# Replacing side chains in a minibinder for a DUF2147 protein

The target is a DUF2147 domain-containing protein from the Bacteroidota/Chlorobiota group.

Target sequence: MKRNILFLLFAVAFSMMAHSQVDQILGRWKTIDDEDGSTKSIVYIFKATNGKYYGKIEHLFKNPDKKCTACTGANKDKPVSGMLILNEMTEKNGTLTGGTILDPNNGKIYKCNISYDAKTGNLSVRGSLDRGGIIGRTQTWVKNK

Starting binder: MKVVSVKELKKLVKELEKDNDDNKIDVDRYYKDGNLVYWFYVGDFIIVVIQDKNDNLTAFVYRNLEELDEFKDKDWKEILEKALEAIKEYLKKQ

Computed backbone of the complex, before any changes:
Amino acid sequence: MKRNILFLLFAVAFSMMAHSQVDQILGRWKTIDDEDGSTKSIVYIFKATNGKYYGKIEHLFKNPDKKCTACTGANKDKPVSGMLILNEMTEKNGTLTGGTILDPNNGKIYKCNISYDAKTGNLSVRGSLDRGGIIGRTQTWVKNK
Amino acid sequence: MKVVSVKELKKLVKELEKDNDDNKIDVDRYYKDGNLVYWFYVGDFIIVVIQDKNDNLTAFVYRNLEELDEFKDKDWKEILEKALEAIKEYLKKQ
Repeated sequence: MKRNILFLLFAVAFSMMAHSQVDQILGRWKTIDDEDGSTKSIVYIFKATNGKYYGKIEHLFKNPDKKCTACTGANKDKPVSGMLILNEMTEKNGTLTGGTILDPNNGKIYKCNISYDAKTGNLSVRGSLDRGGIIGRTQTWVKNK
Repeated sequence: MKVVSVKELKKLVKELEKDNDDNKIDVDRYYKDGNLVYWFYVGDFIIVVIQDKNDNLTAFVYRNLEELDEFKDKDWKEILEKALEAIKEYLKKQ
């Protein structure tokens, strides 16, 4: 009896902490052009009714009519504005993981991990090729207001 | 550590690929944990080469999220030839 009560308390506390951390990842984020520091796009990160997390390009500042000519499959030649680029993400320990990120400039898909940096208020968005996430790159996304 | 420019490496890949028309080729580089990490974008493939402080090269060949092969060498021409041959072998099986 007492072991079950203690387990329930730990499970509730852990769930509340993870939910609070993931909530900081949701919402609208600016992606930054590495060359000139300007904002390239606004990405909207949200939790879908299936319990997974997604991200779509909500706005492109330059060339808003751009299409993904380098994409394959369902995204081939589709508008980049509105395109789903974060796919099938799941929550683990306050981060988003287990899904993919699409780069609409070259049509390539990477494994994705996203964490929130409370010190800066920014996201760390890592795209990687390998299972361990060692071969990859990290971008910093900045909160949109 | 012997640093070969991105421009020179892009030219080398283009020369090694010249029999195979007009793949878009791009190369970039960054430092991570004391290593130089090069990404070669070759058509639908990515070749990632990690150069350590002793100039040992380790190449990884990817298509999407599938690793096709892995090679080690100290010579840039040799390791890029091996990586490009792995791409050719993959394409023969398609």

All structures and binding changes here come from computational prediction, not from measurement.

## D44Y, F45L and V48A

Might this triple variant be expected to bind more poorly? Yes, poorer binding is predicted. In the starting design, our reference, binder residues D44 and F45 graze the target's K108, while V48 rests against its I135. The variant has no reliably placed complex, so its contacts cannot be read. Alanine may leave a gap beside I135, but no single replacement can be blamed.

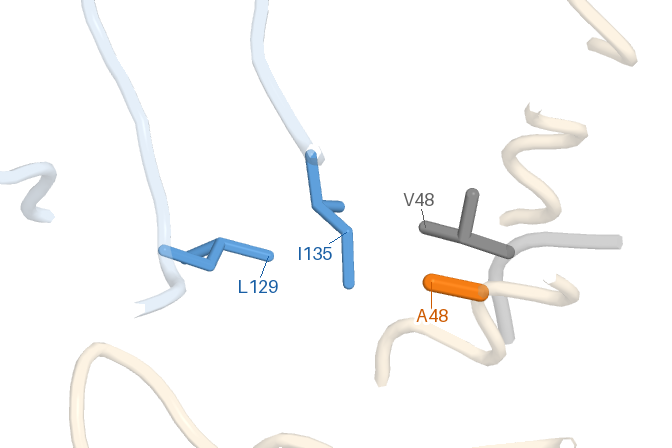
V48A near the target's L129 and I135, with the old side chain gray, the new one orange and target residues blue. Dashes in these pictures mark polar contacts in a single prediction; the text follows the consensus of the predictions, so the two can differ.

## K14L

Does binding get worse or better with K14L? Most likely neither. Position 14, in the binder's first helix, makes no lasting contact with the target as lysine or leucine. The reference stays.

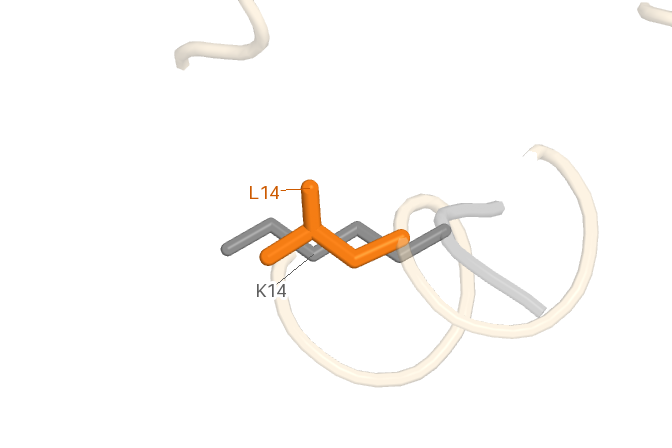
K14L, with no target residue near enough to draw.

## I79T

What does I79T do to affinity? It is predicted to raise it, and the variant becomes the reference. Neither isoleucine nor threonine at this spot in the binder's second helix holds a contact with the target, so the interface offers no explanation.

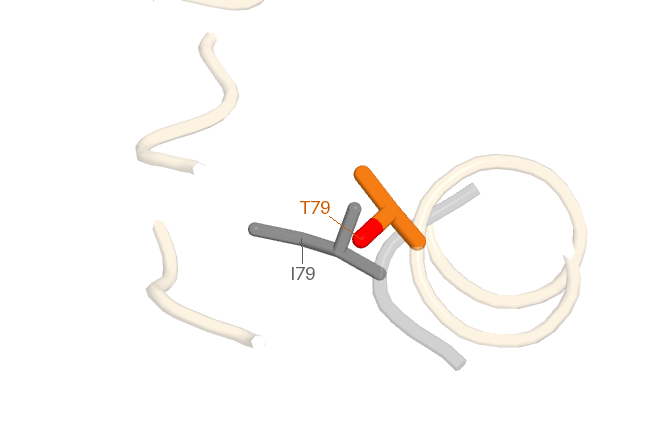
I79T, with no target residue close enough to show.

## D28K

Is D28K predicted to improve on the reference? No, it is a setback and is dropped. On the binder's first strand, D28 lies against the target's R137 and forms a salt bridge with it. Lysine reverses the charge and pairs with the target's E35 instead, apparently a poorer bargain in this design.

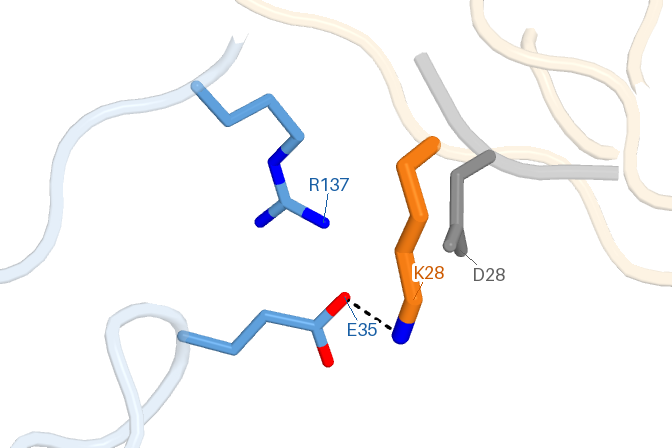
D28K with the target's E35 and R137.

## K32E

Should we expect K32E to bind more poorly? No, it is predicted to bind far better and becomes the reference. K32, also on the binder's first strand, holds a positive charge near the target's positive R126. Glutamate turns that likely repulsion into a salt bridge, which probably explains the gain, even though binder I46 loses touch with target Y110.

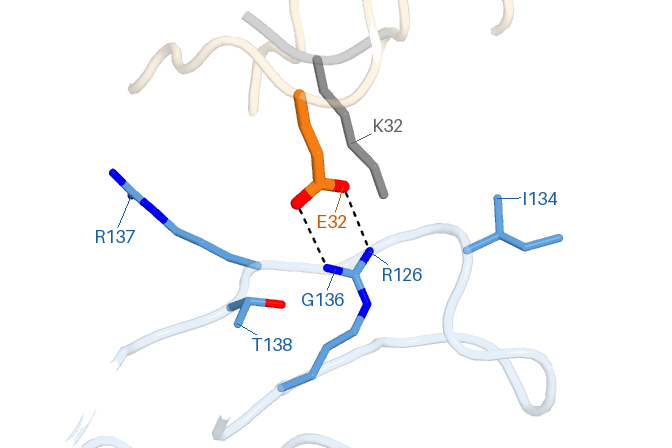
K32E among the target's R126, I134, G136, R137 and T138.

## D28K, Y41D and I50F

Does binding get worse or better with these three together? Better, most likely, and all three enter the reference. Binder position 28 gives up its salt bridge to target R137 and now only brushes target E35. On the second strand, Y41 leans on the target's K108, whereas D41 forms a salt bridge with it. On the third, F50 reaches the target's I135, which the smaller I50 does not steadily touch.

Elsewhere, binder W39 gains contact with target R137, binder F45 makes a backbone hydrogen bond to target K108, and binder I46 returns to target Y110. D28K is unfavorable alone in an earlier design, so its companions may be outweighing it, but this step cannot divide the credit.

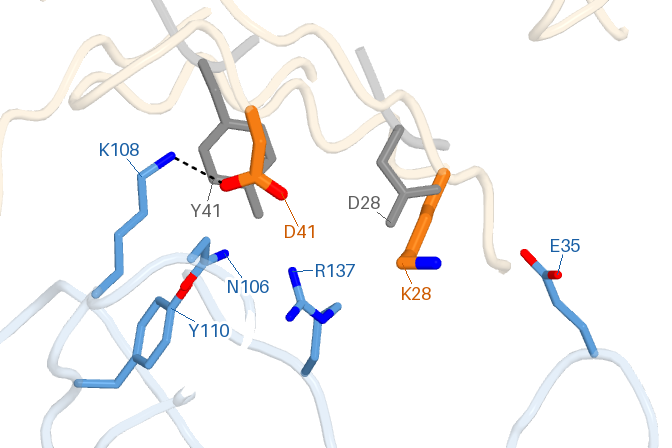
Y41D and D28K with the target's E35, N106, K108, Y110 and R137.

## G43E

How does G43E affect affinity? The prediction leaves it about where it is, so glycine stays. This binder loop residue hydrogen-bonds to the target's K108 through its backbone, which glutamate does equally well. The added charge finds no salt bridge.

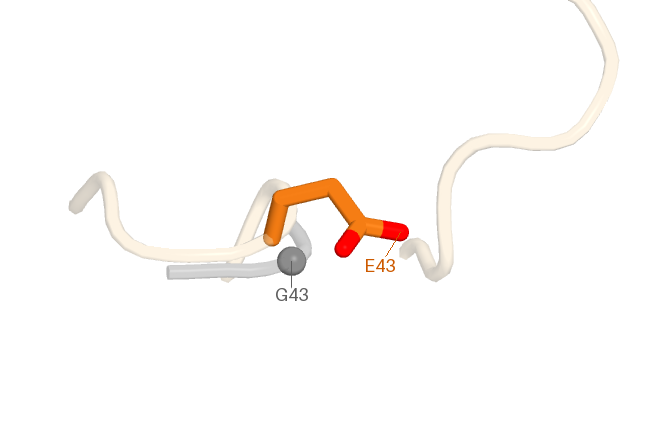
G43E, with no target residue drawn.

## W39Q, F60Y and L65F

Is this trio predicted to beat the reference? No, it falls far behind. W39, on the binder's second strand, spreads its rings across the target's Y110, L129, I135, G136 and R137, while glutamine offers just a hydrogen bond to Y110. Binder Y60 meets target I135 as F60 does. Binder F65 keeps leucine's contacts with target Y110, K111 and L129 and adds I109.

The binder also loses the Y30 and F45 hydrogen bonds and the D41 salt bridge. New links from its K28 to target D103, and from its E32 to target R137 and T138, do not compensate. Losing tryptophan's broad surface is a plausible cause, though it is not tested alone.

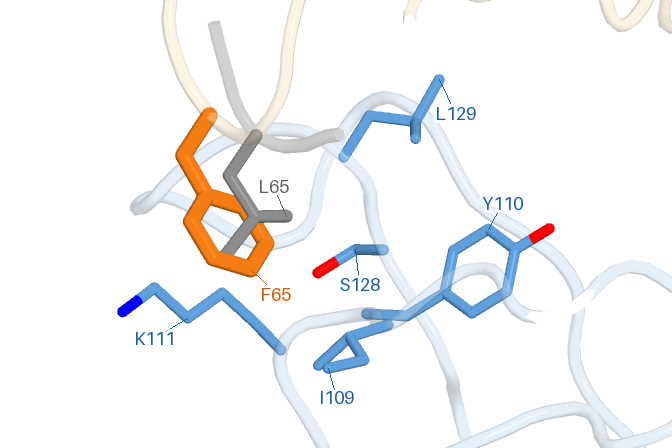
L65F beside the target's I109, Y110, K111, S128 and L129.

## G43A

Might G43A weaken binding? No, predicted binding is similar, and the reference stands. Alanine, like glutamate, preserves the backbone hydrogen bond to the target's K108, suggesting that the side chain matters little here.

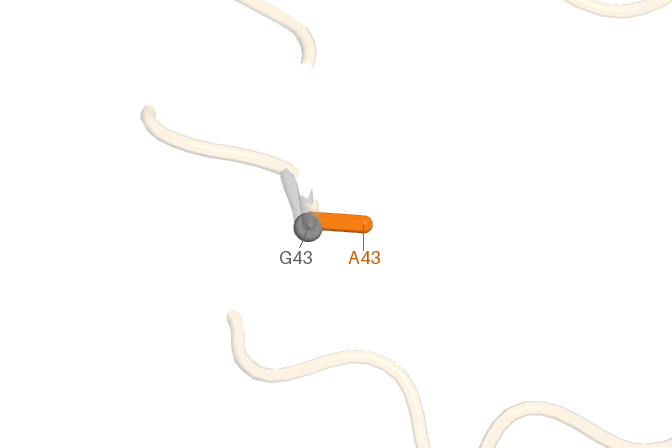
G43A, with no target residue within drawing range.

## F50V

Is binding worse or better with F50V? Worse, according to the prediction. The binder's F50 sits against the target's I135, and valine loses that contact. Since isoleucine also falls short, this position seems to need the reach of a larger hydrophobic side chain. F50 stays.

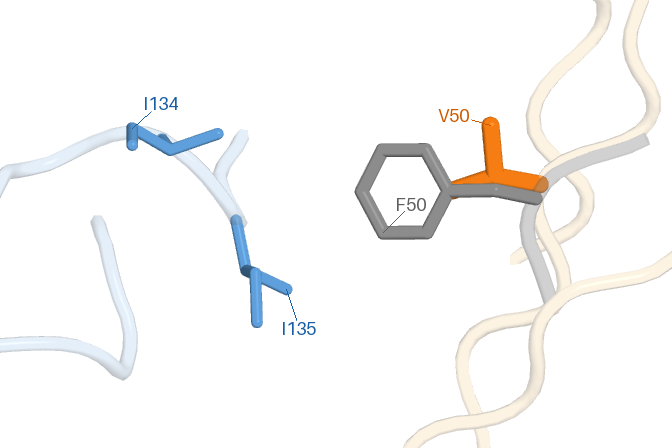
F50V near the target's I134 and I135.

## K7E

What happens to affinity with K7E? Essentially nothing is predicted to change, and the replacement is not kept. Neither residue at this position in the binder's first helix engages the target, so the reversed charge has no evident partner there.

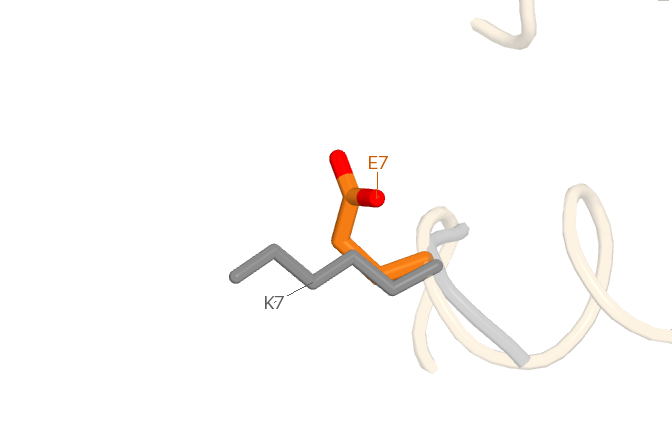
K7E, with no target residue near enough to appear.

## L65Y

Is L65Y a predicted improvement on the reference? No, it is a step backward. The binder's loop residue L65 nestles against the target's Y110, K111 and L129. Tyrosine keeps these contacts and even adds a hydrogen bond to the backbone of target I109. The contacts do not explain the loss, although the bulkier ring may fit less comfortably.

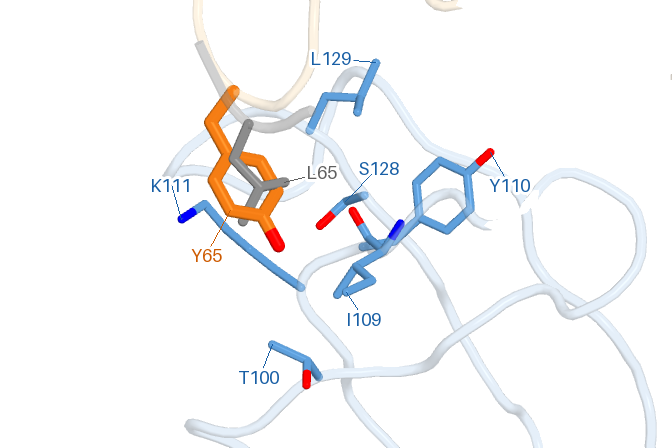
L65Y with the target's T100, I109, Y110, K111, S128 and L129.

## I46F

Would I46F be expected to bind more poorly? Yes, weaker binding is expected. On the binder's third strand, both side chains touch the target's K108, Y110 and L129. With the partners unchanged, the cause is unclear; perhaps compact, branched isoleucine suits the space better than a flat ring.

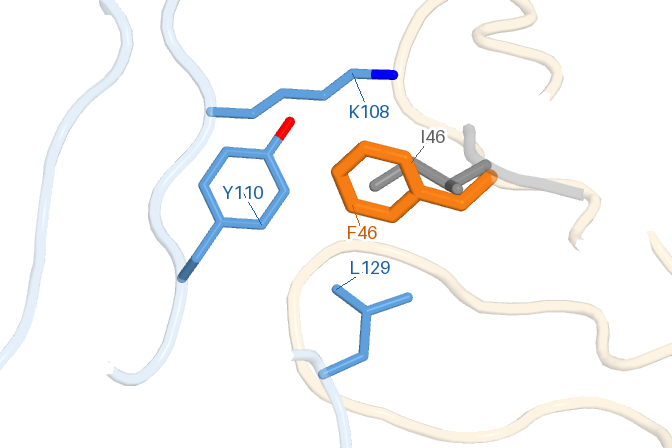
I46F against the target's K108, Y110 and L129.

## Y62V

Does Y62V make binding worse or better? Far worse, the prediction says. From the binder's fourth strand, Y62 spans the target's hydrophobic L129 and I135. Valine retains only L129, probably because it is too short to cover both.

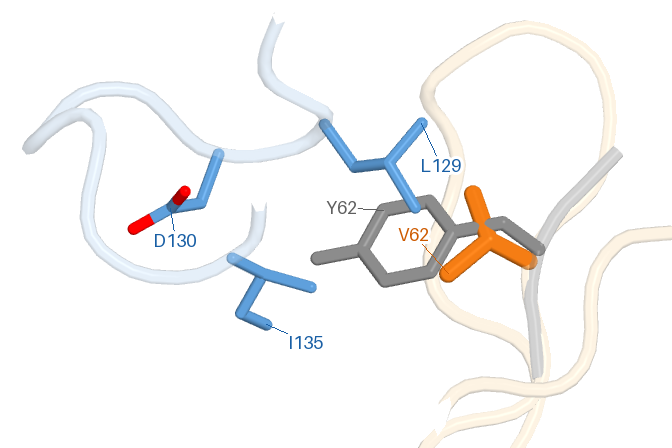
Y62V with the target's L129, D130 and I135.

## E32Y

What does E32Y do to affinity? It reduces it in the prediction, so E32 stays. Uncharged tyrosine trades the salt bridge with the target's R126 for glancing contact with its R126, G133 and I134. Binder F50 picks up target I134, apparently too little to make up for the lost charge pair.

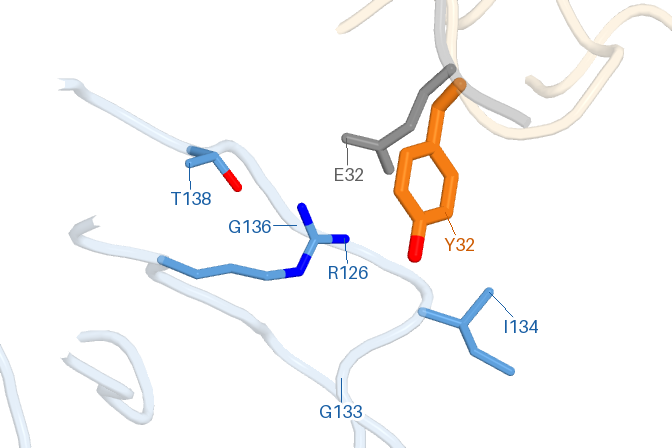
E32Y among the target's R126, G133, I134, G136 and T138.

## E32V, G43A and F50R

Is this combination predicted to surpass the reference? No, it is much worse. Binder V32 has no stable target contact, so the bridge to target R126 is gone. Binder R50 merely skims target I134 instead of covering I135, and binder W39 loses I135 too. A43 keeps the backbone bond to target K108 and is neutral alone, which points toward the other two replacements without separating them.

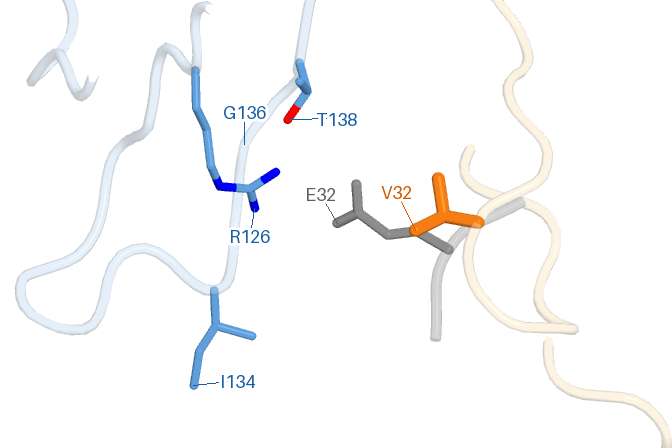
E32V near the target's R126, I134, G136 and T138.

## Y62I

Might Y62I bind more poorly? Yes, far poorer binding is predicted. Like valine, isoleucine reaches the target's L129 but misses its I135. Being hydrophobic seems insufficient at this binder position without the length of the tyrosine ring.

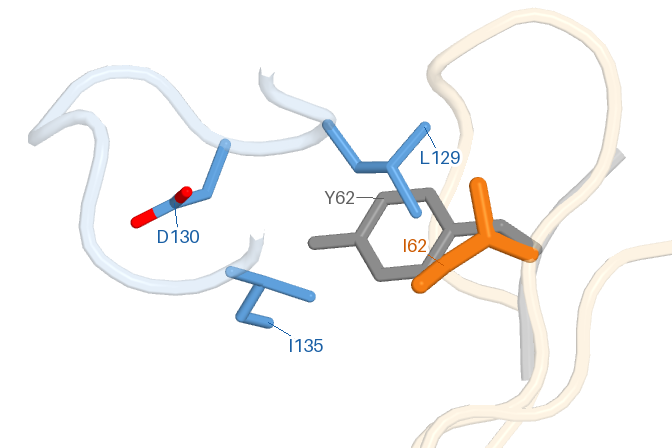
Y62I with the target's L129, D130 and I135.

## W39Y, I46W and Y62I

Does binding get worse or better with these replacements? Much worse, most likely. Binder Y39 retains target L129 and I135 but lacks tryptophan's contacts with Y110, G136 and R137. Binder W46 meets the same target residues as I46, and I62 again misses target I135. The binder's E32 switches its salt bridge from target R126 to R137, and its Y30 loses the hydrogen bond to target G136. Y62I alone brings a large predicted loss, so the cost of the other two is unknown.

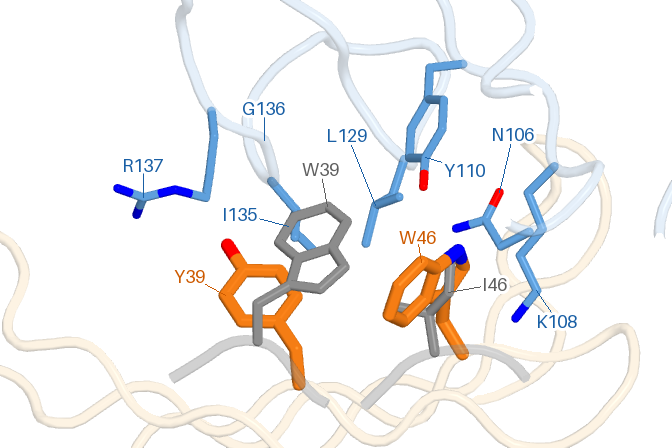
W39Y and I46W with the target's N106, K108, Y110, L129, I135, G136 and R137.

## What the target wants

The best design carries D28K, K32E, Y41D, I50F and I79T. It is predicted to bind far better than the starting design, with a confidently modelled interface.

Final binder: MKVVSVKELKKLVKELEKDNDDNKIDVKRYYEDGNLVYWFDVGDFIIVVFQDKNDNLTAFVYRNLEELDEFKDKDWKETLEKALEAIKEYLKKQ

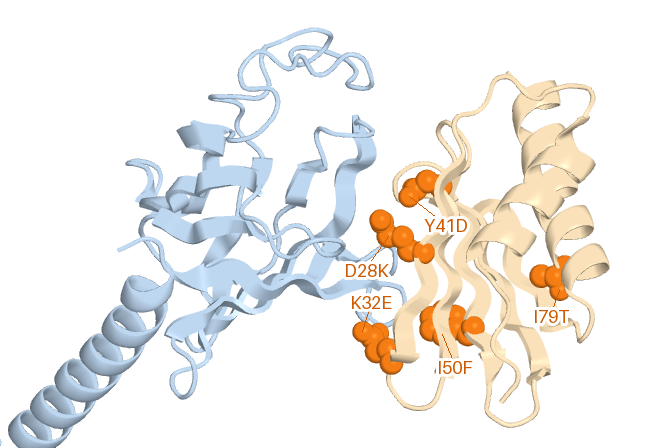
The final complex, with the target pale blue, the binder pale orange and side chains that differ from the start as orange spheres.

The predictions favor a binder that covers the target's Y110, L129 and I135 with hydrophobic side chains. Large aromatics suit binder positions 50 and 62, and tryptophan at 39 spans the patch, although it is only ever replaced in combination. Isoleucine at 46 and leucine at 65 do better than the aromatic rings tried alone there. The binder's V48 and F60 complete the cover of target I135.

Around that patch, the predictions favor acidic partners for the target's basic residues: most clearly binder E32 for R126, and less certainly binder D41 for K108. Binder Y30 hydrogen-bonds to the backbone of target G136 and rests on R137. The backbone at binder positions 43 and 45 holds target K108, and 43 tolerates alanine or glutamate. T79 helps for no visible reason, while K28 has no demonstrated benefit.

The changes to avoid, on these predictions, are a positive or uncharged residue at binder position 32, shorter side chains at 50 and 62, and extra bulk at 46 and 65.